# Reading a nanobody interface with a blue copper domain protein

Target, a blue (type 1) copper domain-containing protein from Xanthomonadales: MRFAPLLILLACALPYAAQAAEHEVIVGADGQNAYSPNLLKISAGDTVTFRQVGGFHNVSSSPGAVTTFRCGPGGCDGVGAGNGDPGGGTWQQSVMFPDAGTANYLCDVHGQSMSGTIIVNPVPVTLQSFDID

Starting binder, a 120-residue nanobody (VHH): DVQLVESGGGLVQPGGSLRLSCAASGDISNIYYTGWYRQAPGKQRELVATIDILGGIDYADSVKGRFTISRDNAKNTVYLQMNSLRPEDTAVYYCNAIKKISARRYGEYWGQGTLVTVSS

A model of the two together, with the target as the first chain:
Amino acid sequence: MRFAPLLILLACALPYAAQAAEHEVIVGADGQNAYSPNLLKISAGDTVTFRQVGGFHNVSSSPGAVTTFRCGPGGCDGVGAGNGDPGGGTWQQSVMFPDAGTANYLCDVHGQSMSGTIIVNPVPVTLQSFDID
Amino acid sequence: DVQLVESGGGLVQPGGSLRLSCAASGDISNIYYTGWYRQAPGKQRELVATIDILGGIDYADSVKGRFTISRDNAKNTVYLQMNSLRPEDTAVYYCNAIKKISARRYGEYWGQGTLVTVSS
Repeated sequence: MRFAPLLILLACALPYAAQAAEHEVIVGADGQNAYSPNLLKISAGDTVTFRQVGGFHNVSSSPGAVTTFRCGPGGCDGVGAGNGDPGGGTWQQSVMFPDAGTANYLCDVHGQSMSGTIIVNPVPVTLQSFDID
Repeated sequence: DVQLVESGGGLVQPGGSLRLSCAASGDISNIYYTGWYRQAPGKQRELVATIDILGGIDYADSVKGRFTISRDNAKNTVYLQMNSLRPEDTAVYYCNAIKKISARRYGEYWGQGTLVTVSS
């Protein structure tokens, strides 16, 4: 009697890891007028969530930012009925960064003394060239 | 155009209480946020307690359950009731206010500070 071992090759149909990532920036940690981190590197298509934990702040993109945003407790400018004015308390808002480039931003209350930078890198080509026929 | 005057600081024993006042005067329309900050020798200024125009209140973790912020709109005064005081609460306490001047323009104002010393 010949026993052939049955090798079951499970084809992985799992989605590939080219999905957009999520990042967080903390606003007003430890009672400071600051973003943490104040320099963040992401990939095009990624999302950044700004989460205020204290103080009276917003996040407002500077002129020339690759993605325009202004966000606070009432939402983001240009997103539904959102209003990006600064405020107190805890809040969070998410901004997707579709295009590579640099987005400088600041708090409208504290100006350049409370600022941050998001560097958006291109998506790696090898991940973008993968197709499923 | 906004003046903030703190009062109520002093010397107190550990376990004691003090009440700080921040009286606002001048062009006090559109003050959206009032807060207490403190600075101990050799440390950064830190947030203690805040109250916003809608009555939302926040506290630093180090003071929760011991300090209470409140506001009397008739007197344009914000209070900080400090109970169960510890030596670590020794600092100059500053009142801070943020006013909306116009769309996207804000003013930030500070008082001169009041010294709180907690010592046997």

The site on the target consists mostly of loops. It offers nonpolar surface at Phe56, Pro86 and Val109, backbone groups at Gly31, Gly54–Gly55 and Gly87–Gly89, and polar or charged side chains including Gln32, Arg70, Asp77, Asp85, Asp108 and His110. The nanobody meets it with its three variable loops, CDR1, CDR2 and CDR3, and part of its framework.

All structures and binding effects described here are computed predictions, not experimental measurements. Numbering runs sequentially along each chain and follows no antibody scheme. Each design is made from, and compared with, the current lead, meaning the best design so far.

## CDR1 and the surface around target Phe56

What does Y33D in CDR1 do to the starting design?

The rank stays about the same, and the edit is not kept. Binder Tyr33 lies against target Gly55 and Phe56, whereas the shorter aspartate touches only Phe56. Framework Leu47 gains a backbone hydrogen bond with target Gly31, so the gain and loss may cancel.

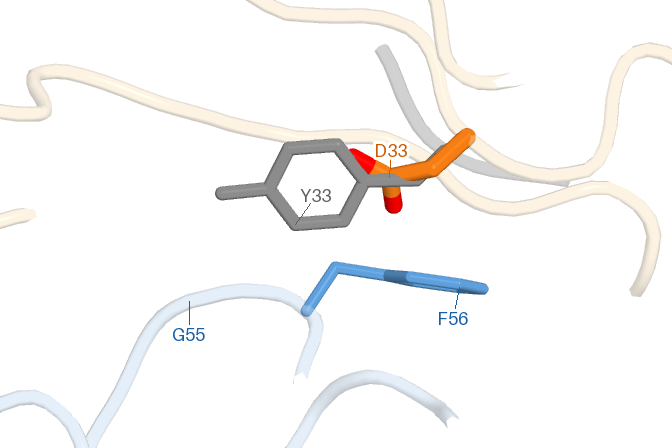
Y33D beside target Gly55 and Phe56, with the old side chain in gray, the new one in orange and target residues in blue. Dashes in these pictures mark polar contacts in a single prediction; the discussion ignores those that don't recur across predictions.

How does I28T, also in CDR1, fare?

It ranks about level with the start, which remains the current lead. Neither isoleucine nor the more polar threonine makes a lasting target contact here, which probably explains the indifference.

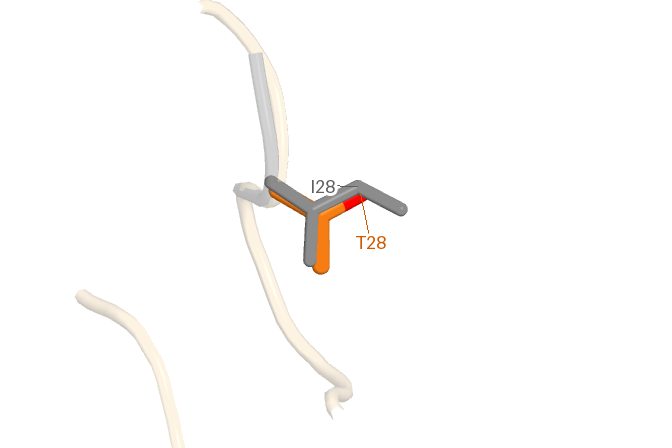
I28T, with no target residue near enough to be drawn.

What comes of Y32E/I53F/G56N, spanning CDR1 and CDR2?

This design ranks higher and becomes the current lead. Binder Glu32 rests against target Phe56 as the tyrosine did, while binder positions 53 and 56 have no consistent contact before or after. The contacts do not explain the gain, and no single edit can take the credit.

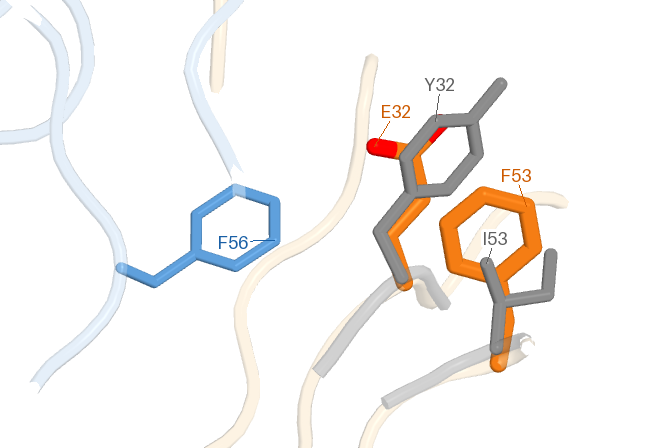
Y32E and I53F, shown with target Phe56.

Where does Y33R/D58G/Y106R, with an edit in each CDR, place?

It ranks far lower and is discarded. In the current lead, binder Tyr33 covers target Gly55 and Phe56, binder Tyr106 covers target Phe56, Pro86 and Val109, and binder Asp58 has no stable contact. The variant cannot be placed reliably on the target. Two arginines may suit this largely nonpolar patch poorly, but the effects of the three edits cannot be separated.

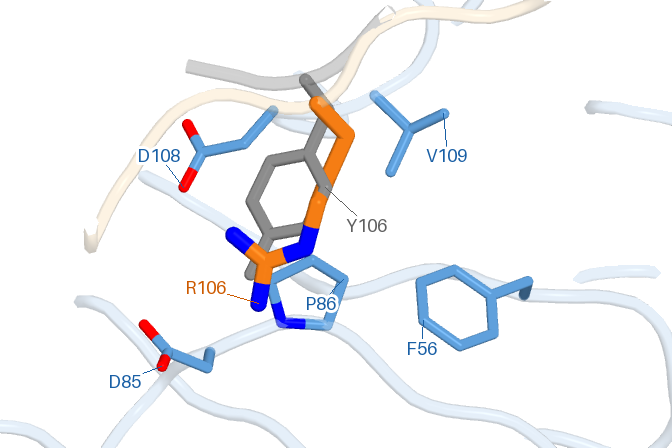
Y106R laid onto the earlier design's pose, with target Phe56, Asp85, Pro86, Asp108 and Val109.

What happens with Y33K alone?

The design ranks far lower, so the current lead stands. Lysine still touches target Phe56 but gives up Gly55. Binder Glu32 also leaves Phe56, and framework Arg45 loses its backbone hydrogen bond to target Gln32. A long, positive side chain at position 33 seems to unsettle the interface well beyond its own neighborhood.

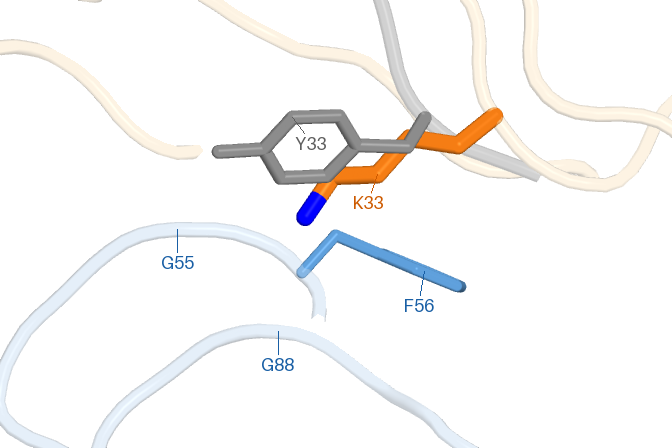
Y33K near target Gly55, Phe56 and Gly88.

How does Y106H in CDR3 compare?

It ranks lower, and tyrosine stays. Histidine meets the same target residues, Phe56, Pro86 and Val109, although binder Arg104 no longer leans on target Arg70. The smaller, more polar ring probably covers the nonpolar patch less well, even with the same partners.

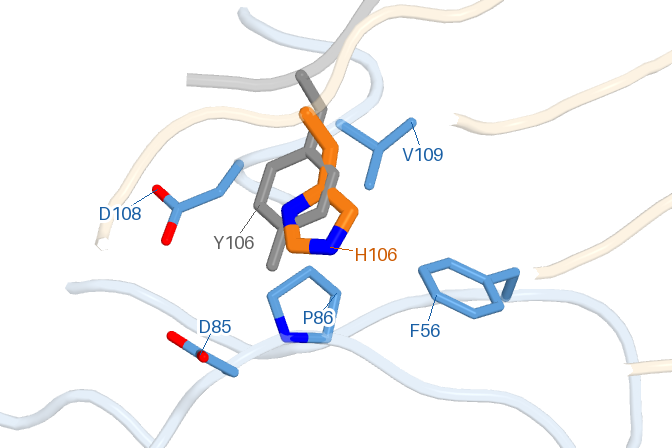
Y106H among target Phe56, Asp85, Pro86, Asp108 and Val109.

What does Y33D do on the background of Y32E/I53F/G56N?

Here it ranks higher and is carried forward. As before, aspartate keeps target Phe56 and releases Gly55, while binder Leu47 gains its backbone bond with target Gly31. This time CDR2 also engages: its Asp52 meets target Phe56, and its Asp58 hydrogen-bonds to the backbone of target Gly55. The short side chain may let the edited CDR2 approach, which suggests that an edit's value depends on its surroundings.

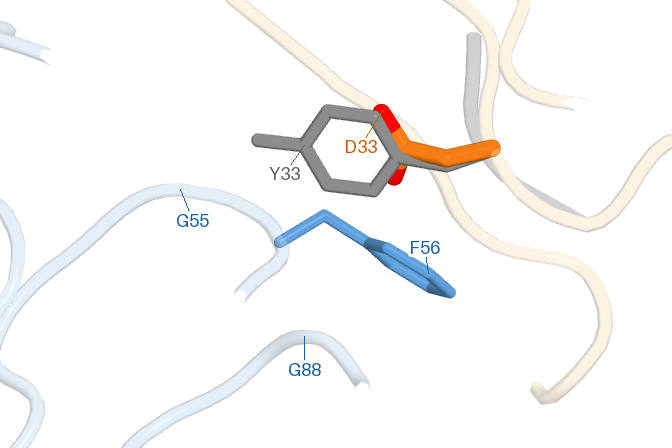
Y33D with target Gly55, Phe56 and Gly88.

## The glycine-rich loops and neighboring contacts

What is the effect of G107T in CDR3?

The rank hardly moves, and glycine is retained. Neither residue holds a target contact. The neighboring binder Glu108 gains some packing against target His110, without evident benefit.

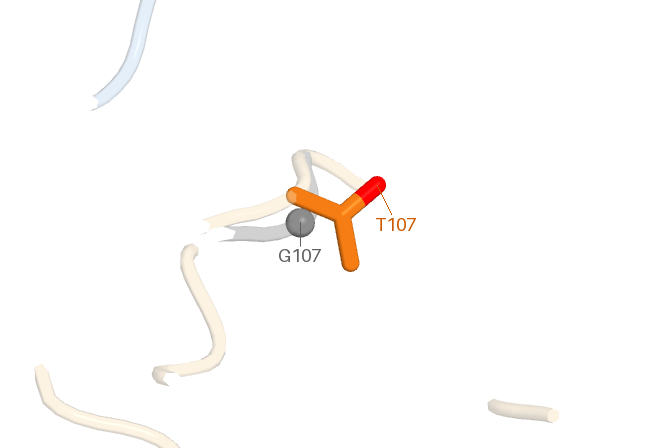
G107T, with no target residue within drawing distance.

How does D58S in CDR2 turn out?

Serine ranks higher, giving a new current lead. The hydrogen bond from binder position 58 moves from the backbone of target Gly55 to that of Gly89, and binder Asp52 and Asn56 both settle against target Gly88. Glycines leave their backbone accessible, and a small, neutral hydroxyl may fit it more closely than a carboxylate. Asp58 also bonds to Gly89 in the starting design, so the fit of the whole loop may matter more than that bond.

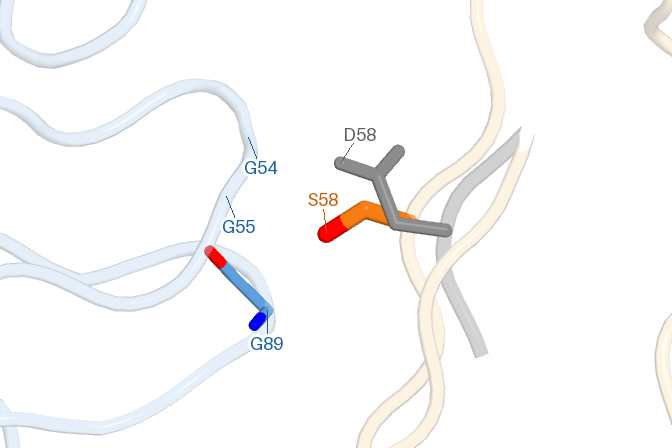
D58S beside target Gly54, Gly55 and Gly89.

What follows from S58D/I98L/K100Y, across CDR2 and CDR3?

The combination ranks far lower and is dropped. In the current lead, binder Ser58 bonds to target Gly89, binder Ile98 sits against target Phe56 and Val109, and binder Lys100 forms a salt bridge with target Asp85. No trustworthy arrangement emerges for the variant. It reverses a favorable edit, reshapes a nonpolar contact and removes a paired charge, any of which could contribute.

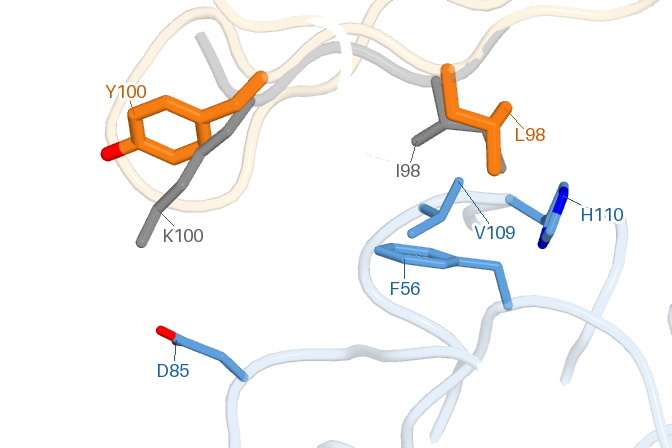
I98L and K100Y with target Phe56, Asp85, Val109 and His110.

Where does A103T in CDR3 leave the design?

It ranks much as before, and the current lead is unchanged. Neither alanine nor threonine engages the target consistently. Binder Arg104 picks up a contact with target Asp108, showing that an added contact need not raise the rank.

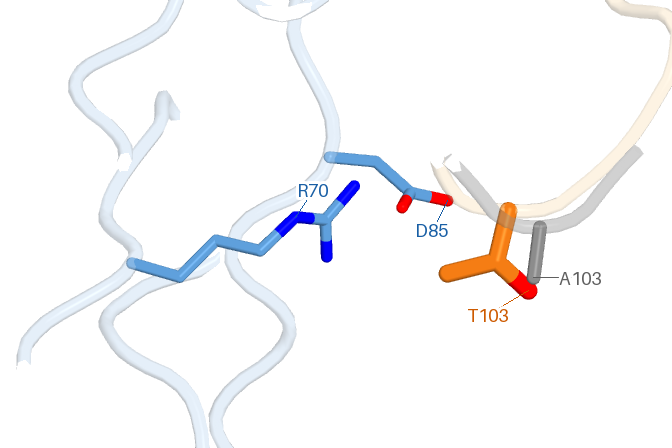
A103T, shown with target Arg70 and Asp85.

What does D52N in CDR2 do?

It ranks far lower, so aspartate stays. Binder Asp52 touches target Phe56 and Gly88 and hydrogen-bonds to the Gly88 backbone. Asparagine maintains none of this, and binder Asn56 loses Gly88 too. Since the two side chains are nearly the same size, the likely difference is the carboxylate, a stronger acceptor for a backbone NH.

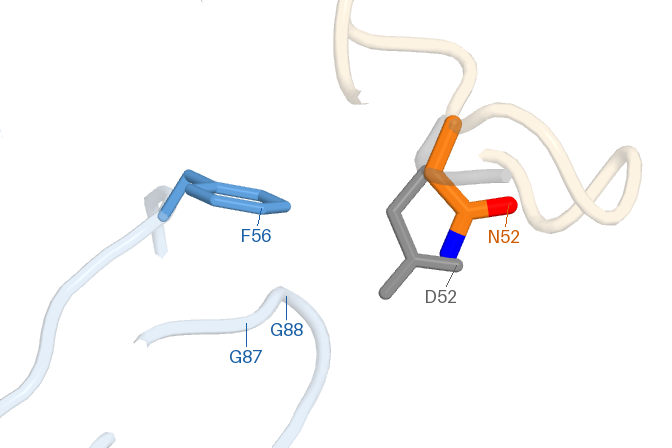
D52N near target Phe56, Gly87 and Gly88.

How does the design respond to D33E in CDR1?

Glutamate ranks far lower and is not adopted. It touches target Phe56 as aspartate does, but binder Asp52 loses its contacts with target Phe56 and Gly88, including the hydrogen bond. The charge is unchanged, so the extra methylene plausibly crowds Asp52 or brings the two acids too close.

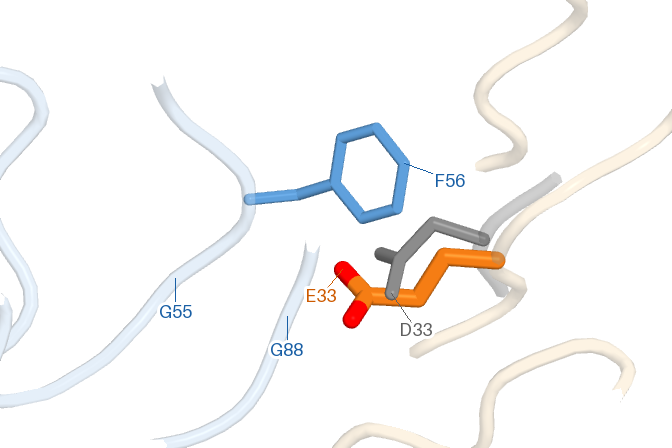
D33E beside target Gly55, Phe56 and Gly88.

And D33F at the same position?

This design also ranks far lower, leaving Asp33 in place. The ring covers target Gly55 as well as Phe56, and framework Tyr37 gains a hydrogen bond to target Asn33. However, binder Asp52 and Asn56 both come away from target Gly88. Bulk here appears to buy local contact at the expense of CDR2.

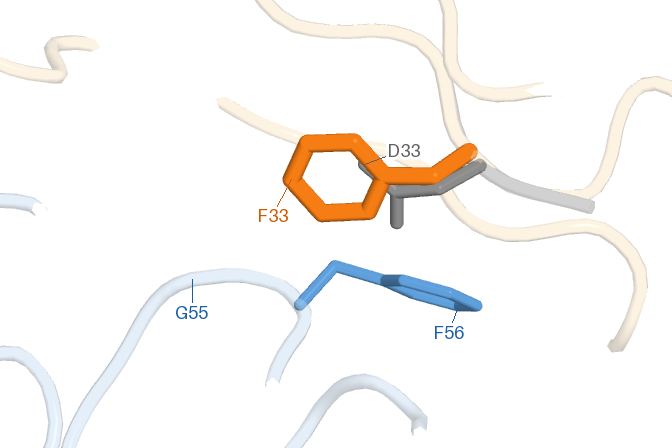
D33F with target Gly55 and Phe56.

What happens with N56S in CDR2?

The two designs rank about equally, and asparagine is kept. Serine lies against target Gly88 just as asparagine does, so this contact seems to accept either small polar side chain.

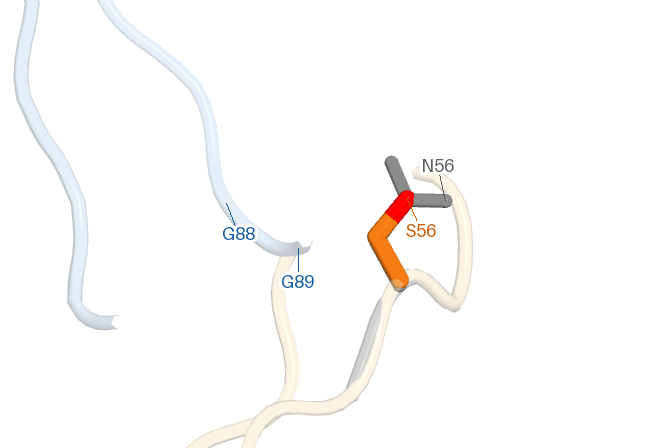
N56S next to target Gly88 and Gly89.

## CDR3 and the surface around target Val109

How does Y106G fare?

It ranks far lower and is set aside. Binder Tyr106 lies across target Pro86, Asp108 and Val109 in the current lead, and with glycine there the nanobody's placement becomes uncertain. Together with the histidine result, this suggests that a broad aromatic ring helps seat CDR3, although glycine's flexibility may also play a part.

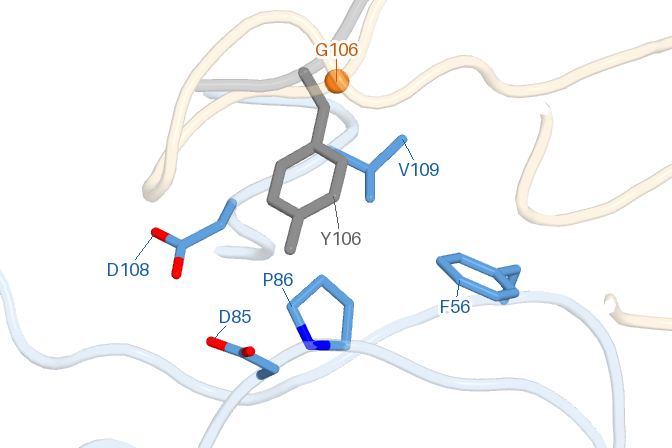
Y106G among target Phe56, Asp85, Pro86, Asp108 and Val109.

What comes of E32W/S58L/Y106L, with an edit in each CDR?

The result ranks far lower, and none of the edits is kept. Beforehand, binder Glu32 touches target Phe56, binder Ser58 bonds to target Gly89, and binder Tyr106 covers target Pro86, Asp108 and Val109. The variant has no dependable modelled position. Losing the hydroxyl, losing the tyrosine ring or adding tryptophan's bulk could each be responsible.

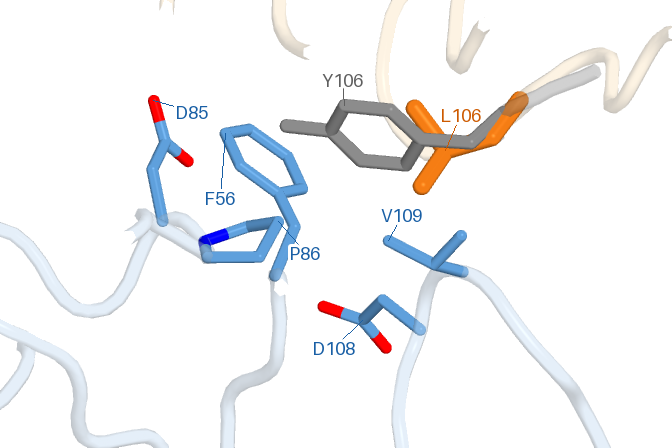
Y106L laid onto the earlier design's pose, with target Phe56, Asp85, Pro86, Asp108 and Val109.

Where does E108Y in CDR3 place?

Tyrosine ranks far lower, so the current lead holds. Binder Glu108 hydrogen-bonds to target His110, whereas the ring only grazes target Val109. Binder Arg104 trades its salt bridge with target Asp77 for a hydrogen bond to target Ser60, and framework Gln44 parts from target Gln32. The glutamate–histidine pairing may help keep the wider interface aligned.

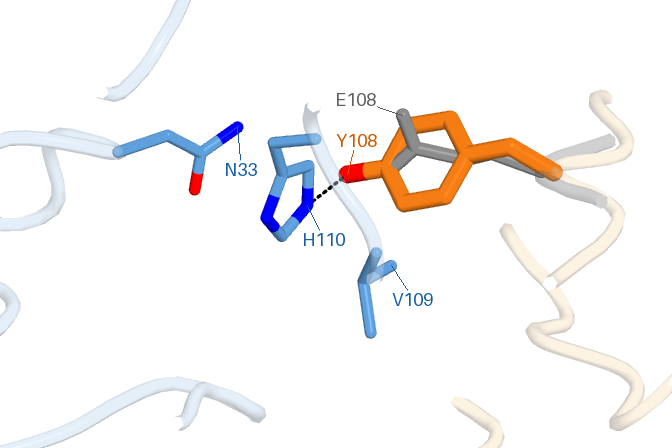
E108Y near target Asn33, Val109 and His110.

## The whole interface

The best design overall carries Y32E/Y33D/I53F/G56N/D58S. It ranks far higher than the start, and its interface is predicted with confidence.

Its sequence: DVQLVESGGGLVQPGGSLRLSCAASGDISNIEDTGWYRQAPGKQRELVATIDFLGNISYADSVKGRFTISRDNAKNTVYLQMNSLRPEDTAVYYCNAIKKISARRYGEYWGQGTLVTVSS

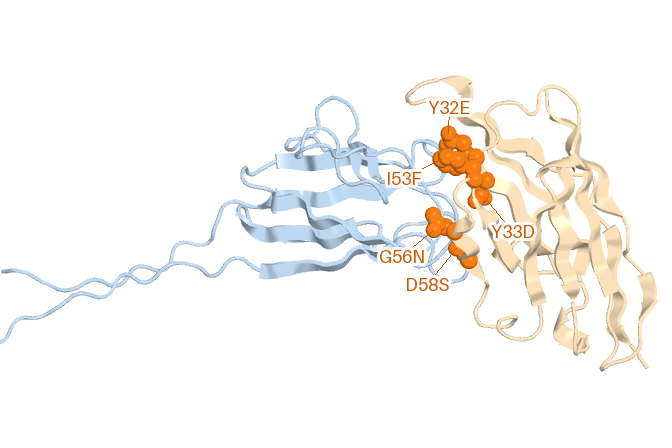
The final complex, with the target in pale blue, the binder in pale orange and the side chains that differ from the start as orange spheres.

The predictions favor a binder that surrounds target Phe56 and fits short polar side chains against the glycine-rich backbone nearby. On the binder, that means aspartate at 52 for target Gly88, serine at 58 for target Gly89, and aspartate at 33, which ranks higher only once Y32E/I53F/G56N is present. In CDR3, they favor tyrosine at 106 over target Pro86 and Val109, and glutamate at 108 facing target His110.

Other modelled contacts are never tested singly. Binder Glu32 and Ile98 adjoin target Phe56, binder Lys100 and Arg104 pair with target Asp85 and Asp77 respectively, and framework Gln44, Arg45 and Leu47 hold the target's Gly31–Gln32 segment. Binder positions 28, 103 and 107 tolerate threonine, and position 56 tolerates serine.

The predictions argue against long, bulky or positive side chains at binder position 33, an amide at 52, histidine or glycine at 106, and tyrosine at 108. Even conservative edits deserve caution at 33 and 52, where one extra methylene or one lost charge gives a far lower rank.